# Side-chain substitutions in a minibinder against an AlpA family regulator

The site on this betaproteobacterial AlpA family phage regulatory protein posed a mixed chemical problem: a binder had to cover aromatic and aliphatic side chains while accommodating the arginines, lysines and serines around them.

Target sequence: MLQISRSTAQAPTPALEKVPAAARRMGCSISGVYREIRAKRLGPLVKLSARSSALPSASVDSWIAARIAEAKQNTTGEKTDSAV

Starting 69-residue minibinder: PSVQQFIDALGRKVADDEDLRIMVEVLEEVVRGMSAEEALEHFLENMPEPSNQRIVREAYAEAERAAAS

A model of the two together, with the target as the first chain:
């Protein structure tokens, strides 16, 4: 990273991200990320090298959108936050 | 040690912890075809919590002893 001076902004989400970063974005533990990968709701893990794997950031984005959509569905149809 | 000896040892160490077992199950697919040393580094990188890394290293050490005997 030492010579990447013209691209000091990592503002665009990388196309791939490591599992700990994905866990922070998803709001769950690292084990939670692996559970979603095994369930095929997330992934695939992309092998970057013999030592390194990462998740497609688009897959993490889609996972987050799906969870938000589920919460909105519960709010509008099955469960309401104002239901008391 | 072979990758299979390593994976077997790791599977025994995580058998009682469903979360760890799932992590190992997912990563086992990725490390298929690697050497045991490559698989070790892959598990350490992708299970970065210190307690999990400790378990991974212990499994590798166990596999080394089995291979040496």
């Amino acid at each position: 990273m030492l010579q990447i001076s013209r691209s000091t902004a990592q503002a665009p989400t990388p196309a791939l991200e490591k599992v700990p970063a994905a866990a922070r974005r998803m709001g769950c533990s690292i084990s939670g990320v692996y559970r979603e990968i095994r369930a095929k709701r997330l992934g695939p893990l992309v092998k970057l090298s013999a030592r390194s794997s990462a998740l497609p950031s688009a897959s993490v984005d889609s996972w987050i959108a799906a969870r938000i959509a589920e919460a909105k569905q519960n709010t509008t149809g099955e469960k309401t936050d104002s239901a008391v | 040690p072979s990758v299979q000896q390593f994976i077997d040892a790791l599977g025994r160490k995580v058998a009682d912890d469903e979360d760890l077992r799932i992590m190992v199950e997912v990563l086992e697919e990725v490390v298929r075809g690697m050497s045991a040393e490559e698989a070790l580094e892959h598990f350490l990188e992708n299970m970065p919590e210190p307690s999990n890394q400790r378990i991974v290293r212990e499994a590798y050490a166990e596999a080394e002893r089995a291979a040496a005997s």

All structures and effects on binding were computed with a model, and none was measured. Each variant was made from the current lead, initially the starting design, and compared with it. Substitutions always refer to the binder.

(1) Glu18→Asp + Asn46→Asp altered a salt bridge to target Arg35 and a backbone hydrogen bond with target Tyr34, respectively. Predicted binding was essentially unchanged, and the pair was not kept. Binder Asp46 retained its hydrogen bond and added a salt bridge to target Lys18, while the shorter Asp18 scarcely reached target Arg35. A gain and a loss may have cancelled, although the effects were not separated.

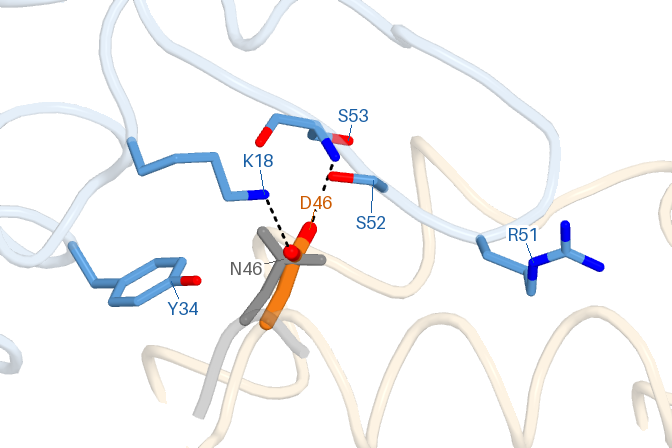
Asn46→Asp near target Lys18, Tyr34 and Ser53, with the old side chain gray, the new one orange and target residues blue. Throughout, dashed lines are the polar contacts of just the one model drawn; some don't hold up in repeat predictions, and the text doesn't count them.

(2) Glu41→Trp + His42→Val replaced two residues of binder helix 3. The glutamate had rested on target Arg51, and the histidine had packed and hydrogen-bonded along target Ala50 to Ser53. The variant was inferior by the score. Both new side chains touched only target Arg51, so losing the histidine's hydrogen bonds was a plausible cause.

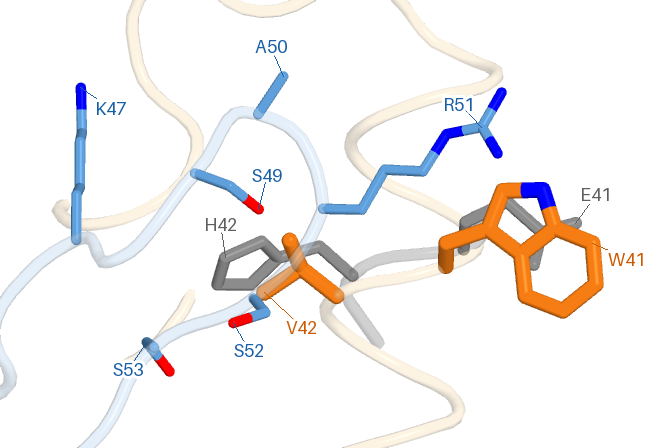
Glu41→Trp + His42→Val beside target Ala50, Arg51, Ser52 and Ser53.

(3) Met23→Leu + Glu45→Val changed a methionine lying across target Ile30, Ser31 and Tyr34, and a glutamate paired with target Lys18. Predicted binding was much weaker. The leucine reached only target Tyr34, and the valine could not form the salt bridge. Both losses may have contributed.

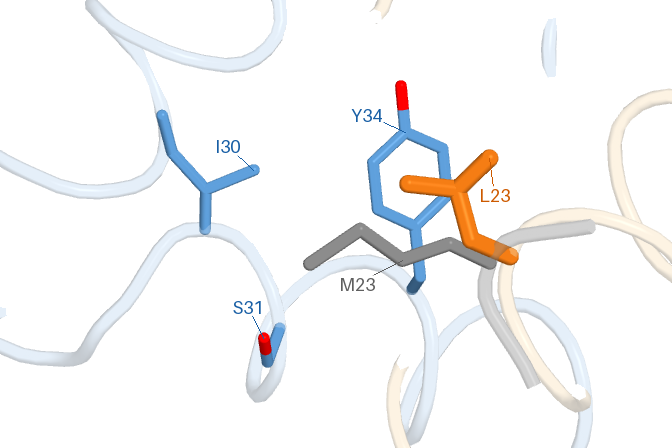
Met23→Leu facing target Ile30, Ser31 and Tyr34.

(4) Asn46→Asp alone placed a charge on the residue that shared a backbone hydrogen bond with target Tyr34. It was predicted to be harmful. Binder Asp46 gained a salt bridge to target Lys18, but binder Glu45 lost its own, and binder Pro48 left target Ile30. In this setting the new acid apparently displaced its neighbor from the lysine.

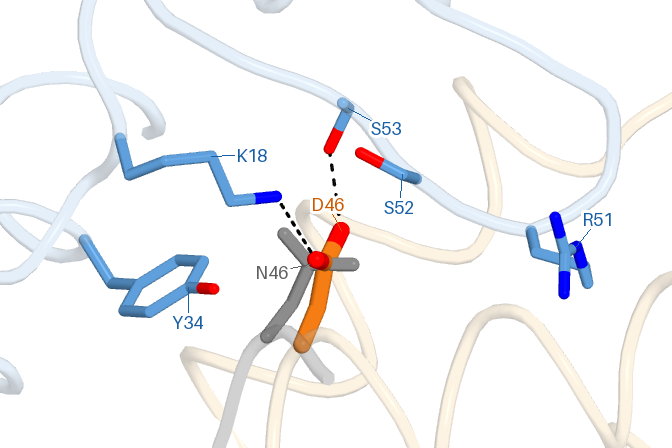
Asn46→Asp with target Lys18, Tyr34 and Arg51 to Ser53.

(5) Gln4→Arg + Met34→Asn changed a helix 1 residue with no lasting target contact and a loop residue that leaned on target Lys47 and Ala50. Predicted binding improved, and this variant became the current lead. Binder Asn34 hydrogen-bonded to target Lys47 and the Ala50 backbone, and binder Val30 gained a backbone hydrogen bond with the same lysine. Since the new arginine made no steady contact, these bonds offered the likelier explanation, though neither substitution was tested alone.

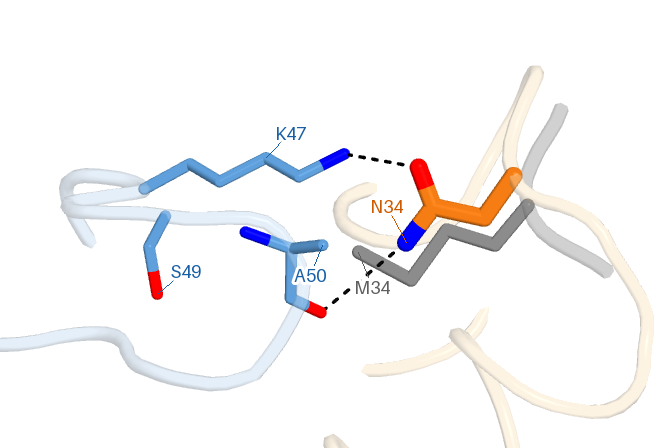
Met34→Asn next to target Lys47, Ser49 and Ala50.

(6) Val26→Arg replaced a small hydrophobic residue of helix 2 that sat against target Tyr34, Ile37 and Arg38. The variant was expected to be a weaker binder. The arginine touched the same three residues, but binder Glu25 lost its salt bridge to target Arg38. A long cation beside that arginine probably disturbed the pairing.

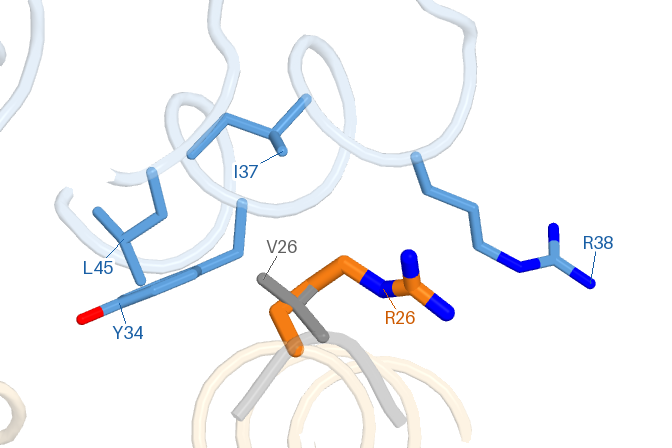
Val26→Arg among target Tyr34, Ile37, Arg38 and Leu45.

(7) Met23→Leu, now by itself, altered the side chain spanning target Ile30, Ser31 and Tyr34. Predicted binding was reduced. Leucine again kept only the tyrosine contact, and binder Asn46 lost its backbone hydrogen bond with that residue. The branched leucine seemed to lack the reach of the longer, flexible methionine.

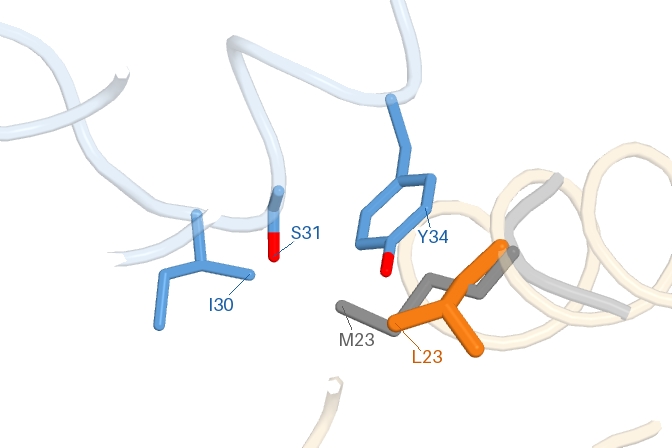
Met23→Leu beside target Ile30, Ser31 and Tyr34.

(8) Asn46→Tyr put an aromatic ring at the position hydrogen-bonded to target Tyr34. By the score, this was inferior to the current lead. The new tyrosine lay against target Ser52 and Ser53, while binder Met23, His42 and Glu45 each lost an interaction, including the salt bridge to target Lys18. Its bulk likely unsettled the surrounding interface.

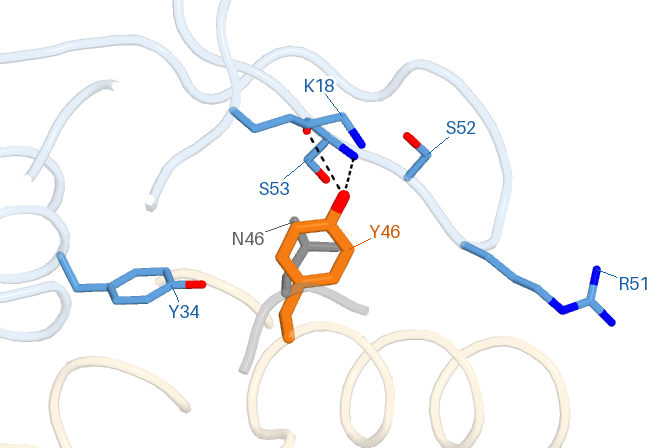
Asn46→Tyr near target Lys18, Tyr34, Ser52 and Ser53.

(9) Leu27→Lys + Glu45→Ala replaced a leucine touching target Tyr34 and the acidic partner of target Lys18. Together they were predicted to be harmful. Binder Lys27 contacted target Tyr34 and Leu45 and hydrogen-bonded to Ser53, but the salt bridge disappeared, and binder Met23 slipped off target Ile30 and Ser31. Either the missing acid or a charge amid hydrophobic packing could have been responsible.

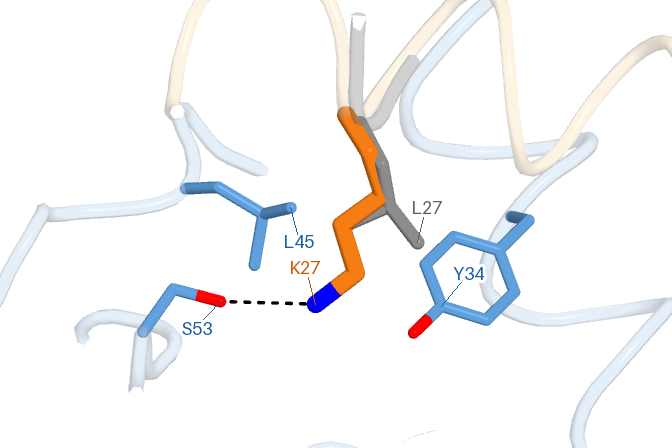
Leu27→Lys with target Tyr34, Leu45 and Ser53.

(10) Ile22→Tyr enlarged a helix 2 residue nestled against target Tyr34, Arg35 and Arg38. Predicted binding was sharply reduced. The ring still met both arginines but lost target Tyr34, and binder His42 lost its hydrogen bond to the target Ser52 backbone. This suggested that a compact aliphatic side chain fitted the space better.

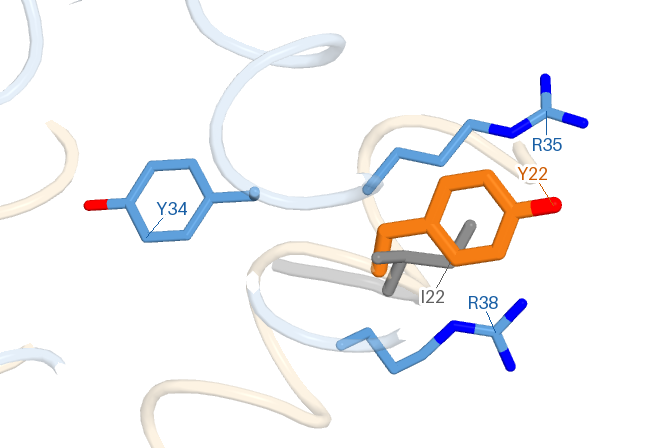
Ile22→Tyr facing target Tyr34, Arg35 and Arg38.

(11) Asp19→Leu + Arg21→Lys changed an aspartate that touched target Ser31 and paired with Arg35, and an arginine without a stable target contact. The variant was expected to be a much weaker binder. It could not be placed reliably on the target, so no contacts were available to explain the result. Leucine may have been ill suited to these polar neighbors.

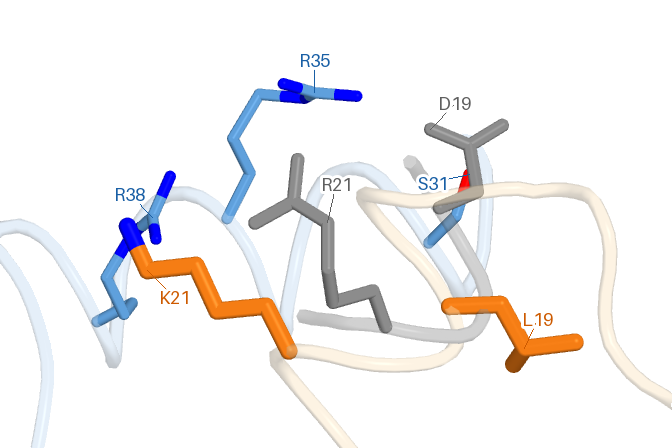
Asp19→Leu + Arg21→Lys, overlaid on the earlier design's pose, near target Ser31, Arg35 and Arg38.

(12) Asn46→Asp was made again, this time in the lead carrying Arg4 and Asn34, where the asparagine still shared a backbone hydrogen bond with target Tyr34. Predicted binding was stronger, and the substitution was carried forward. Binder Asp46 kept that bond, added one to the target Ser53 backbone and formed a salt bridge with target Lys18. Unlike in variant 4, binder Glu45 and Pro48 gave up nothing, which may explain why the same substitution had opposite effects in two backgrounds.

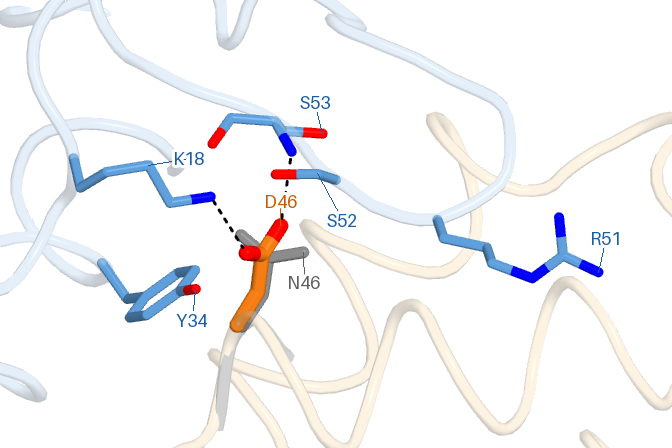
Asn46→Asp beside target Lys18, Tyr34 and Ser53.

(13) Met23→Lys + His42→Glu introduced charges in place of the methionine on target Ile30, Ser31 and Tyr34 and the histidine on target Lys47 and Ala50 to Ser53. The pair was predicted to be very harmful. No dependable binding geometry emerged. Loss of nonpolar packing, of the histidine's hydrogen bonds, or of both was a reasonable inference.

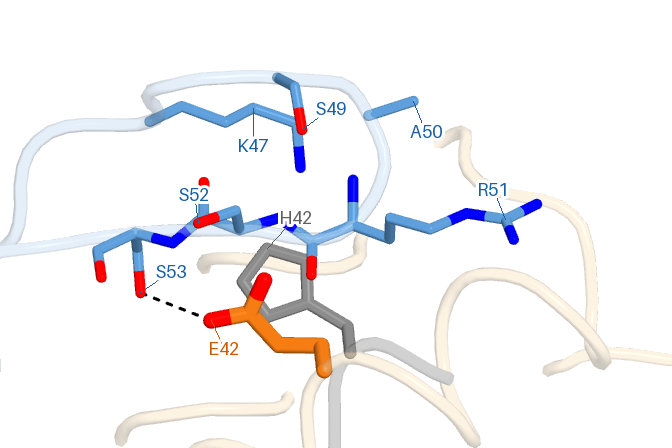
His42→Glu near target Lys47 and Ser49 to Ser53.

(14) Val26→Phe + Leu27→Ile reshaped two residues against target Tyr34, the first of which also touched target Ile37 and Arg38. The variant was far inferior by the score, and its position on the target was uncertain. Both side chains remained hydrophobic, so the problem probably lay in shape, perhaps crowding by the phenyl ring.

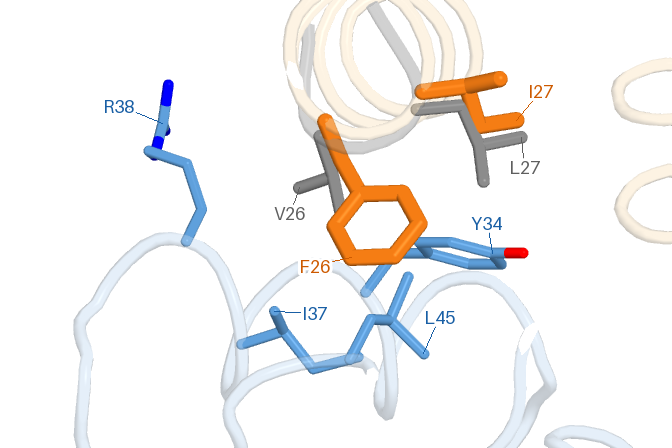
Val26→Phe + Leu27→Ile, overlaid on the earlier design's pose, with target Tyr34, Ile37, Arg38 and Leu45.

(15) Asp19→Pro + Glu29→Lys replaced the aspartate contacting target Ser31 and Arg35, and a glutamate with no persistent target contact. This variant was superior by the score and became the current lead. The proline only grazed target Ser31, the salt bridge to Arg35 was gone, and the lysine found no steady partner, so the contacts did not explain the gain. Proline may have stiffened the start of helix 2, but its effect was not isolated.

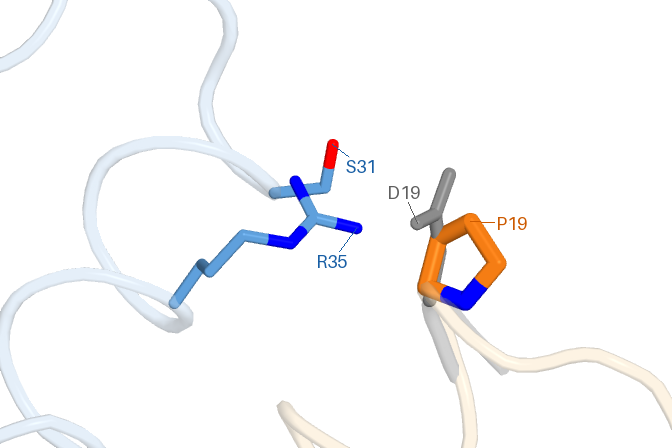
Asp19→Pro next to target Ser31 and Arg35.

(16) Glu25→Arg + Glu38→Leu removed two acids, one paired with target Arg38 and the other resting on target Ala50. Predicted binding was far weaker, and the model settled on no trustworthy complex. Repulsion between binder Arg25 and target Arg38 was a likely cause, although the leucine may also have contributed.

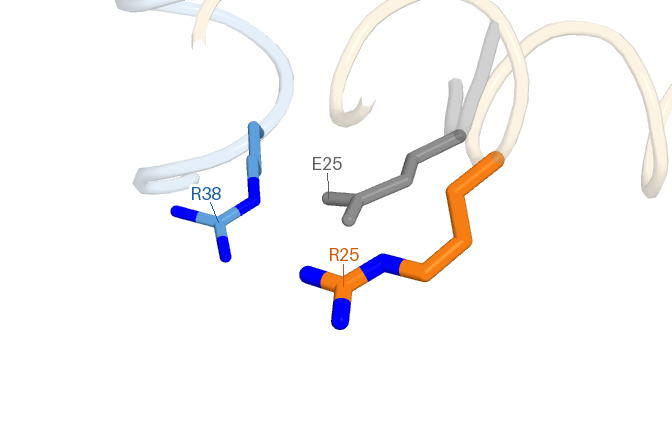
Glu25→Arg, overlaid on the earlier design's pose, opposite target Arg38.

The best design overall was variant 15, which carried Gln4→Arg + Asp19→Pro + Glu29→Lys + Met34→Asn + Asn46→Asp. Its interface was modelled with confidence, and its predicted binding was much stronger than that of the starting design.

Final sequence: PSVRQFIDALGRKVADDEPLRIMVEVLEKVVRGNSAEEALEHFLEDMPEPSNQRIVREAYAEAERAAAS

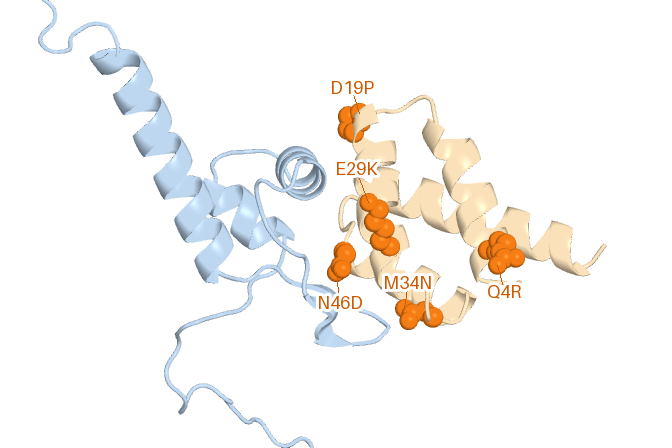
The final complex, with the target pale blue, the binder pale orange and side chains that differ from the start shown as orange spheres.

The predictions favored a closely fitted hydrophobic face on binder helix 2, with Ile22, Met23, Val26 and Leu27 gathered around target Tyr34. Compact aliphatic side chains suited binder positions 22 and 26, and the longer methionine suited position 23. Around this core, the preferred design set acids against target cations: binder Glu25 against Arg38, and binder Glu45 and Asp46 against Lys18, with Asp46 helping only where Glu45 kept its pairing. Hydrogen-bonding side chains, binder Asn34 and His42, suited the target stretch from Lys47 to Ser53. Not every salt bridge was needed, since the one from binder position 19 was dispensable.

The predictions disfavored tyrosine at binder position 22 or 46, leucine at 23 and arginine at 26. With less certainty, because the substitutions came in pairs, they also argued against an aromatic ring at binder position 26, positive charge at 23, 25 or 27, and replacement of binder His42 or Glu45.